# Editing a minibinder against an ABM domain-containing protein

A lysine on a helix of the target, an ABM domain-containing protein from Actinomycetes, offers a binder a charge to pair with, a long side chain to lean on and a backbone open to hydrogen bonding. The binder here is an 87-residue minibinder. All structures and effects on binding are computed, not measured, and reflect how a prediction model judges the interface.

Target: MSIEITVVFDVVPDRMDSVTAAFQELCDATREEEGALRFDAFRSEEHRDVVVLVEDWADQEAIDLHMKEPYVADFLARTEGSFVRPPYVHRLRALGA

Starting design: NMKKYRVVIVIAEGFMAEVIVGYYATIEEAFDDIKRELRDLGVDPDEVDYDELEELAREGKGYELVVDNDEDDEEERIFIHISLQKQ

Here is the predicted structure of the unmutated complex.
Amino acid sequence: MSIEITVVFDVVPDRMDSVTAAFQELCDATREEEGALRFDAFRSEEHRDVVVLVEDWADQEAIDLHMKEPYVADFLARTEGSFVRPPYVHRLRALGA
Amino acid sequence: NMKKYRVVIVIAEGFMAEVIVGYYATIEEAFDDIKRELRDLGVDPDEVDYDELEELAREGKGYELVVDNDEDDEEERIFIHISLQKQ
Repeated sequence: MSIEITVVFDVVPDRMDSVTAAFQELCDATREEEGALRFDAFRSEEHRDVVVLVEDWADQEAIDLHMKEPYVADFLARTEGSFVRPPYVHRLRALGA
Repeated sequence: NMKKYRVVIVIAEGFMAEVIVGYYATIEEAFDDIKRELRDLGVDPDEVDYDELEELAREGKGYELVVDNDEDDEEERIFIHISLQKQ
């Protein structure tokens, strides 16, 4: 049973270009992971300073391995100060499950 | 003096994640700050195997610490990355 996650990032005004570049690199590297079934970042059309990350992982071990990768630490360091608040992380279950 | 070591600590707690980033001139200073951050979180710094942390860092990998939060439910995880910075 896969693990579906959505993360909502509220980007500091004027940081969107650098944040976009950081997400592109993170997504490119993460998609190469065997356990990463989906890893895509989207910019909200209605709230232009919001990025939504959509993730799907084979299992918890896949997530733990991902968190140990150097490009994850690089992303977190590069984007320090770029978000208005800590991101909203949602581990998801289908409604009714 | 150049700060060669970057530490990234990620605290995964429920649906929130916190990130701490610091830069240090020596590995000893990096370890000292990691210990301080762990103590501030209520975690015994001796739960970390610092030899393994350093070995993983040389491979570019993060160290995983599982925090025994209480009975019943989700384990919390702390991930610790130390990276050499190119200046």

That lysine is Lys68. The binder's strands lie against it and nearby helical residues, while a binder loop reaches target Val89. Each step edits the incumbent, the best design so far.

Step 1. V21H + G62W is strongly disfavored by the calculation. In the incumbent, strand residue Val21 rests on target Ala77 and Glu80, and loop residue Gly62 makes a backbone hydrogen bond with target Lys68. The variant cannot be placed reliably. Tryptophan may distort a loop that needs glycine's flexibility, though either edit could be responsible.

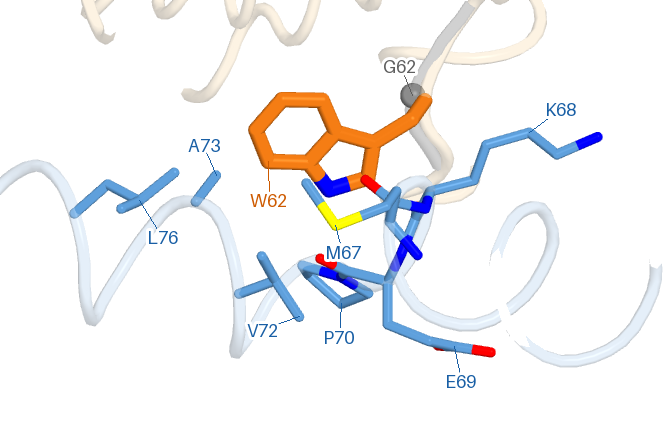
G62W laid onto the incumbent's pose, with the old residue gray, the new one orange and target residues, including Lys68 and Pro70, blue. Here and below, any dashes link polar atoms that lie close in one sampled model; only those that persist from model to model count as bonds in the text.

Step 2. R6K + F15N + G60D + H81F is expected to be a much weaker binder. On the incumbent's strands, Arg6 forms a salt bridge with target Asp74, and His81 hydrogen-bonds to the backbone of target Met67. Phenylalanine cannot make that hydrogen bond, but the variant has no dependable pose to show what is lost.

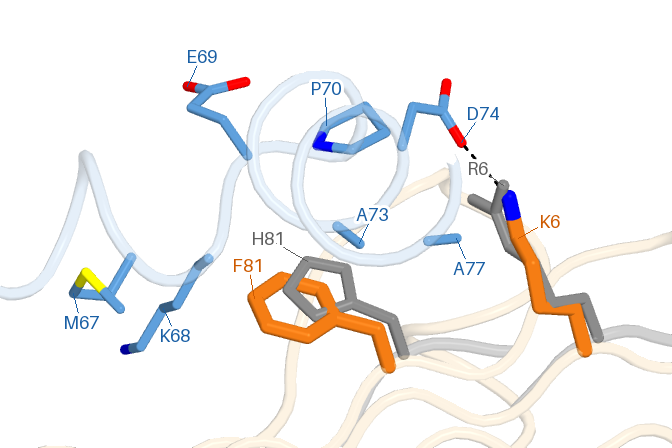
H81F and R6K with target Met67, Lys68, Asp74 and Ala77.

Step 3. The calculation strongly disfavors R6T + V10L + G62Y + E64D. Threonine removes the charge facing target Asp74, leucine adds bulk against target Met67, tyrosine replaces the loop glycine, and aspartate shortens the acid that reaches target Lys68. Any of these might explain why the modelled complex becomes uncertain.

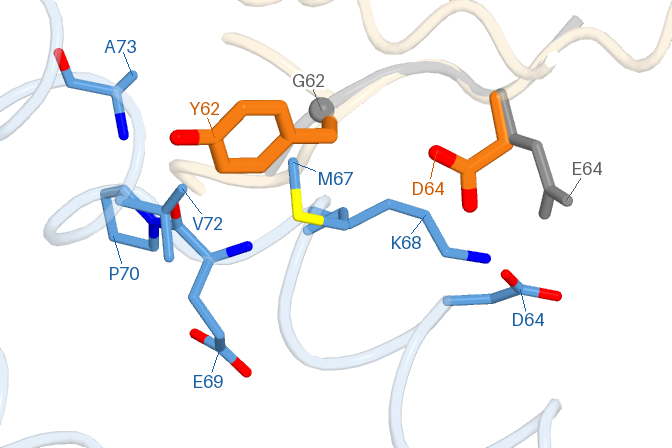
G62Y and E64D laid onto the incumbent's pose, near target Asp64 and Lys68.

Step 4. R6N + V8L + G14Q + M16F is also heavily disfavored. Binder Val8 fits against target Ala73 and Leu76, where leucine might crowd the strand, and Asn6 has no charge for target Asp74. In the binder's loop, Met16 touches target Pro86 and Gly14 has no steady partner. No trustworthy arrangement emerges for the variant.

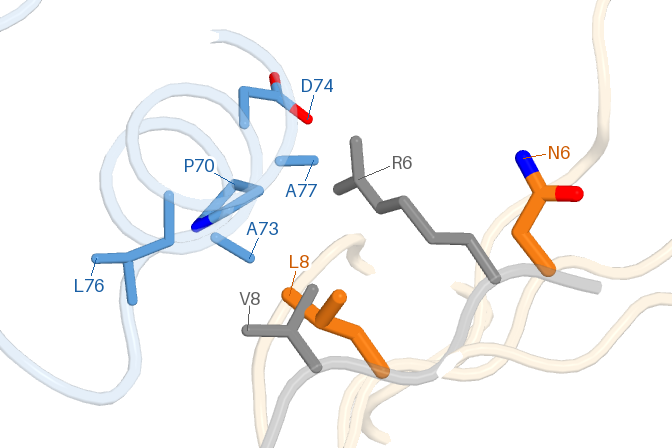
V8L and R6N with target Ala73, Asp74 and Leu76.

Step 5. A much weaker binder is expected from V10N + F15Y + E64K + F79V. Binder strand residues Val10 and Phe79 cover target Met67, and their replacements are respectively polar and smaller. E64K also turns attraction to target Lys68 into likely repulsion. These are inferences, since the variant's position is unresolved.

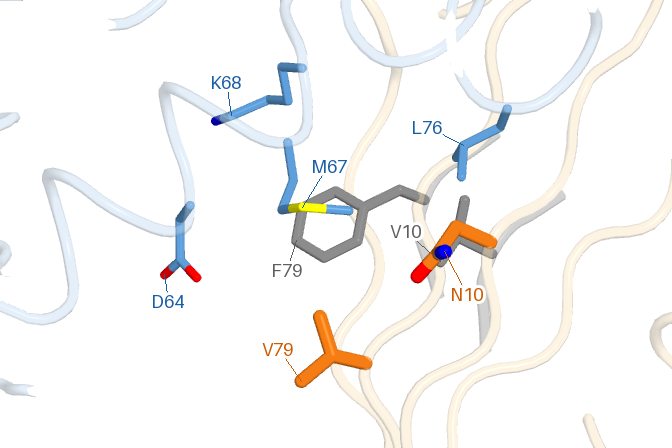
V10N and F79V laid onto the incumbent's pose, beside target Met67 and Lys68.

Step 6. G14D + G60D + K61H + H81F is strongly disfavored. Binder Lys61 pairs with target Glu69, a role that mostly neutral histidine would fill poorly, and the new Asp60 could repel the same glutamate. The hydrogen-bonding side chain of binder His81 also goes, and the model finds no convincing pose.

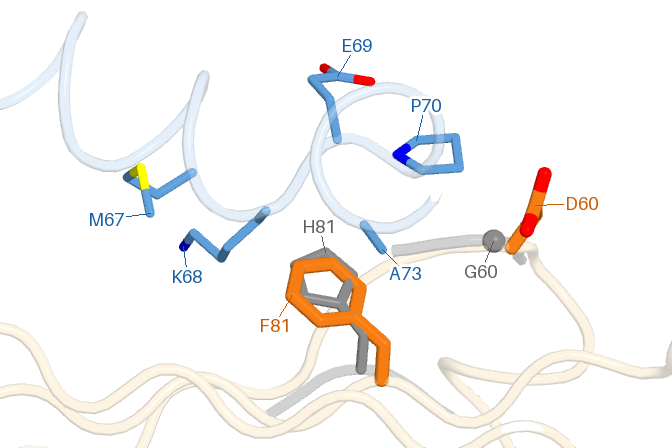
H81F and G60D with target Met67, Glu69 and Pro70.

Step 7. F15L + R77W is expected to bind much more weakly. Binder Phe15 bonds to target Val89 through its backbone, which leucine could also do, whereas tryptophan cannot replace the salt bridge from binder Arg77 to target Asp64. That makes R77W the likelier cause, although it is not tested alone and the variant docks uncertainly.

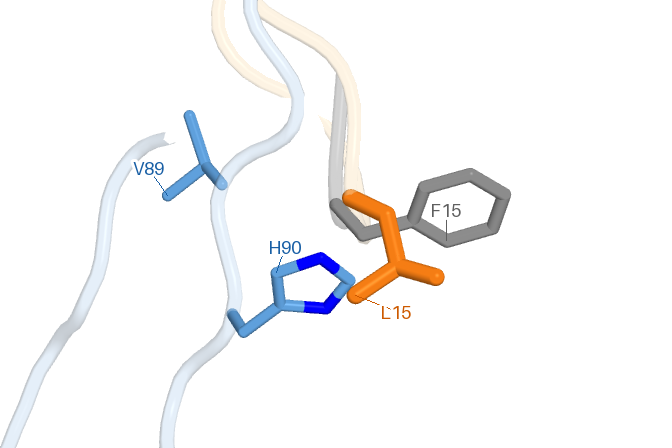
F15L with target Val89 and His90.

Step 8. M16A + V21I is favored by the calculation and becomes the incumbent. Binder Ala16 gives up methionine's contact with target Pro86, while Ile21 keeps valine's contact with target Glu80 but loses Ala77. The contacts do not explain the gain.

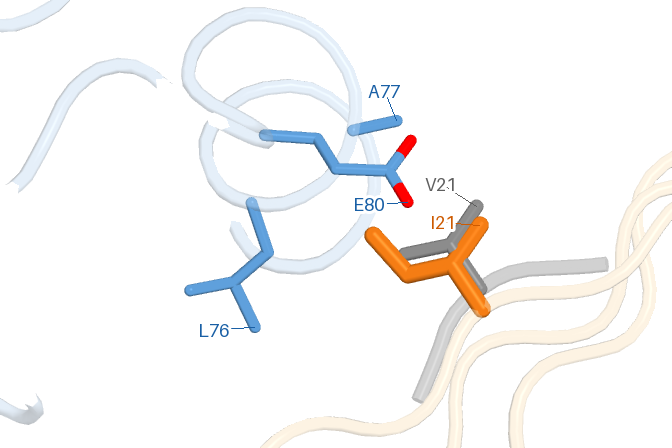
V21I with target Leu76, Ala77 and Glu80.

Step 9. A17W + H81F is expected to bind about as well as the incumbent, which stays. Binder Trp17 lies against target Val89, which alanine only grazed. Phe81 still meets target Lys68 and Ala73 but loses Glu69 and the hydrogen bond to Met67. Elsewhere, binder Val8 and Val10 leave target Leu76 and Met67. Gains and losses may cancel, but H81F is evidently tolerable in this company.

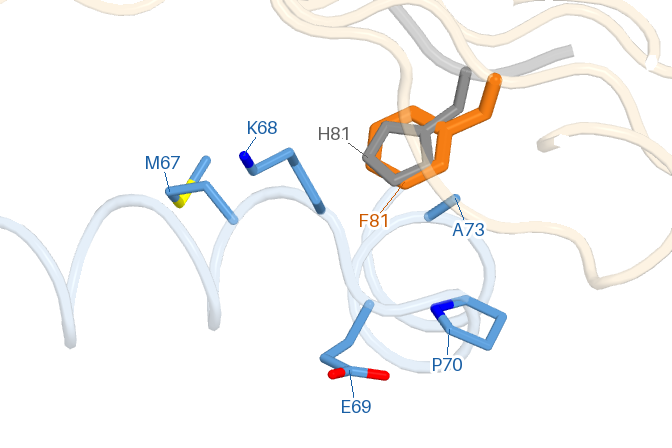
H81F with target Met67, Lys68 and Ala73.

Step 10. The calculation heavily disfavors R6K + V19I + G62P + I78L. Proline restricts the backbone and lacks an amide hydrogen, so it may break the bond from binder position 62 to target Lys68. Lysine also shortens the reach toward target Asp74, and isoleucine adds bulk near target Leu76. Without a credible pose, the cause stays open.

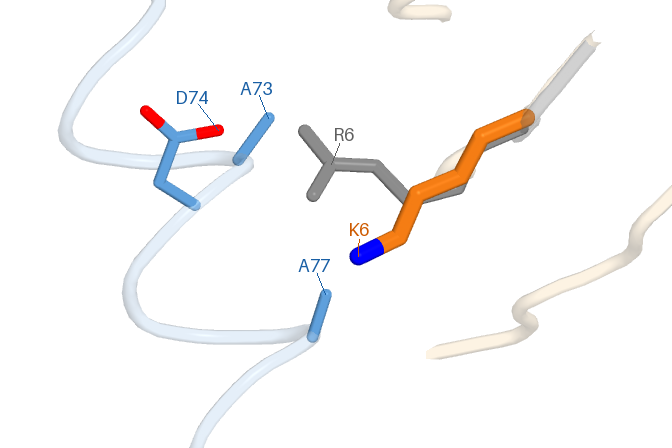
R6K laid onto the incumbent's pose, near target Ala73, Asp74 and Ala77.

Step 11. A16L + E64N is expected to be a far weaker binder. Binder Ala16 has no steady contact, while strand residue Glu64 pairs with target Lys68 despite the like charge of target Asp64 nearby. Neutral asparagine removes attraction and repulsion alike, and the variant cannot be positioned with confidence. The salt bridge may matter more, or the leucine may intrude.

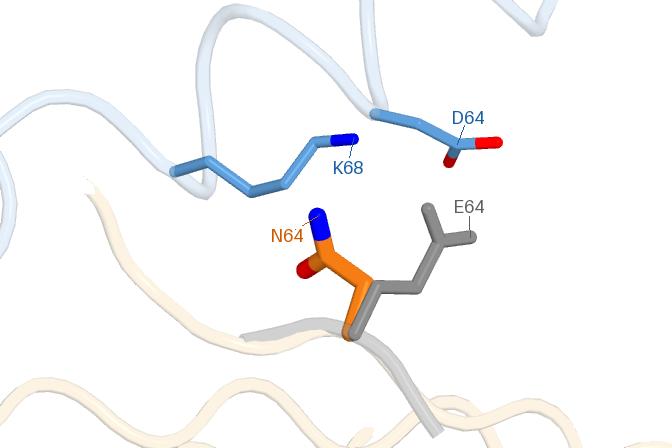
E64N laid onto the incumbent's pose, with target Asp64 and Lys68.

Step 12. F15V + E64Y is disfavored. Binder Val15 preserves the backbone bond to target Val89. Tyr64 hydrogen-bonds to target Asp64 and leans on both it and Lys68, but the salt bridge is gone. As in step 11, the result suggests that charge pairing is valuable here, without isolating it.

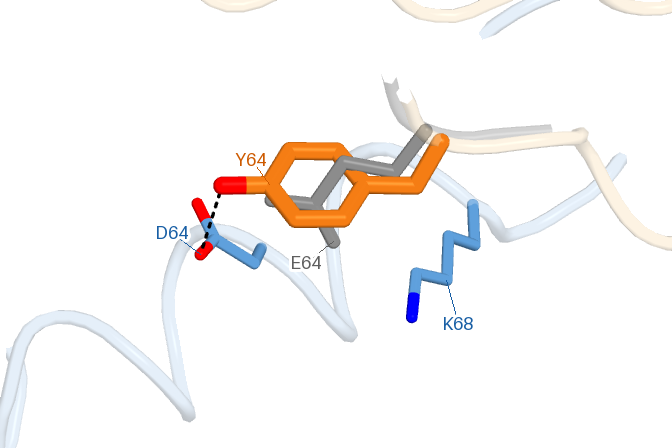
E64Y with target Asp64 and Lys68.

Step 13. I11P + F15I + K61R + D72Y is expected to be a stronger binder, and all these loop edits are carried forward. Binder Ile15 trades the backbone bond to target Val89 for nonpolar contact with target Phe9, and Arg61 maintains the salt bridge to target Glu69. Binder Pro11 and Tyr72, like their predecessors, make no steady contact. The new packing may help, but the credit cannot be divided.

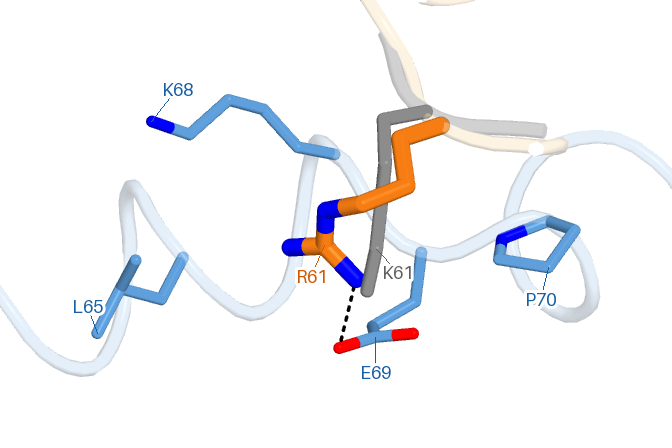
K61R with target Lys68, Glu69 and Pro70.

Step 14. The calculation disfavors I15Y + I21K. Binder Tyr15 leaves target Phe9 for a largely nonpolar group including Leu26, Phe39 and Phe75, and hydrogen-bonds to target His66. Lys21 adds a salt bridge to target Glu80 and a hydrogen bond to the backbone of Ala77. Meanwhile binder Val8 loses target Leu76, and Val10 shifts there from Met67. The new contacts may come at the expense of the central fit.

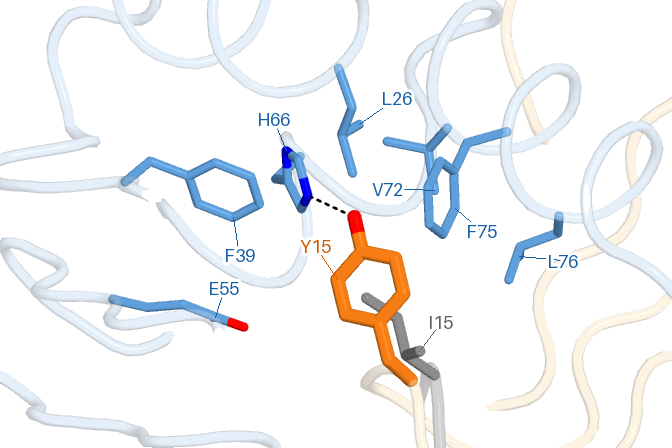
I15Y with target Leu26, Phe39, His66 and Phe75.

Step 15. R6K + R61K is strongly disfavored. Both lysines keep the salt bridges, to target Asp74 and Glu69. However, binder Lys6 loses target Ala77, which Ile21 picks up, and Val8 and Val10 lose target Leu76 and Met67. Charge alone seems insufficient. Since earlier incumbents carry Lys61, suspicion falls mainly on R6K.

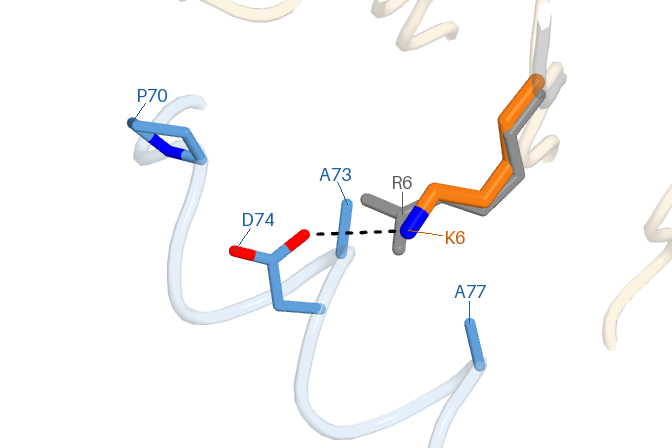
R6K with target Ala73, Asp74 and Ala77.

Step 16. A17G + L84E is favored, and the variant becomes the incumbent. Neither binder position, 17 in a loop or 84 on a strand, steadily touches the target before or after, so any benefit is presumably indirect.

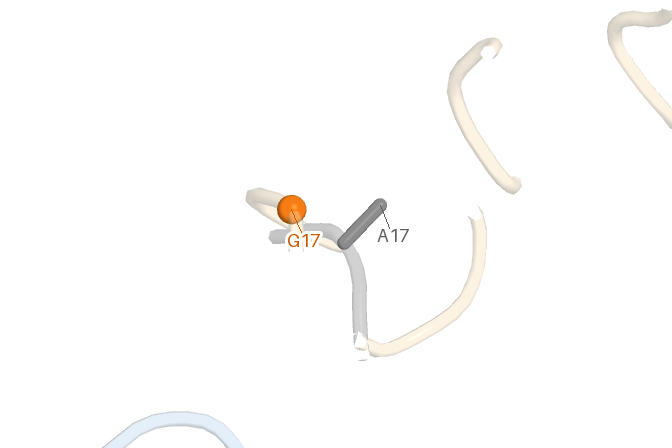
A17G, with no target residue close enough to be drawn.

Step 17. A16W + G62Q is expected to be a much weaker binder. Binder Ala16 now sits against target Val89, where tryptophan may not fit, and glutamine replaces the glycine bonded to target Lys68. As with every variant lacking Gly62, no reliable complex results, though another edit is always present.

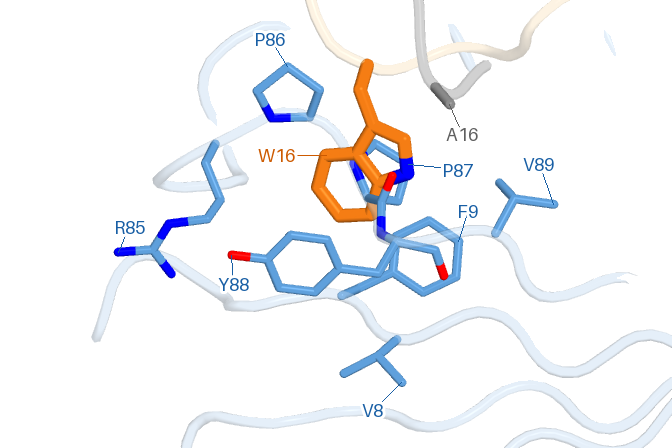
A16W laid onto the incumbent's pose, near target Phe9, Pro87 and Val89.

The best design is that of step 16, which is expected to be a much stronger binder than the start. It carries I11P + F15I + M16A + A17G + V21I + K61R + D72Y + L84E.

Final design: NMKKYRVVIVPAEGIAGEVIIGYYATIEEAFDDIKRELRDLGVDPDEVDYDELEELAREGRGYELVVDNDEYDEEERIFIHISEQKQ

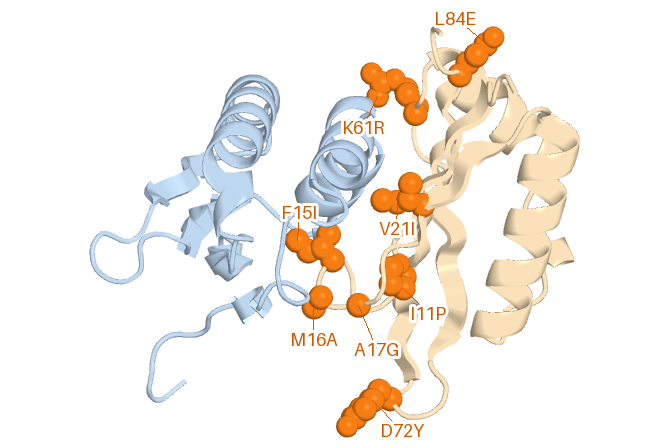
The final complex, with the target pale blue, the binder pale orange and side chains that differ from the start as orange spheres.

Against this target, the predictions favor a close-fitting center on the binder's strands: compact Val8 and Val10 against target Ala73, Leu76 and Met67, with the rings of Phe79 and His81 along target Met67 and Lys68. Around it they favor complementary charges, pairing binder Arg6 with target Asp74, Arg61 with Glu69, Arg77 with Asp64, and Glu64 with Lys68, whose backbone also bonds to binder Gly62. At the edges, branched nonpolar residues suit the model, with binder Ile21 on target Glu80 and Ile15 on target Phe9, Pro87 and Val89, followed in the binder's loop by small Ala16 and Gly17.

Because the edits come in groups, the cautions are inferences. The predictions argue against replacing binder Gly62, removing the paired charges, shortening Arg6 even to lysine, enlarging Ala16, or adding outlying contacts that pull the central valines from their partners.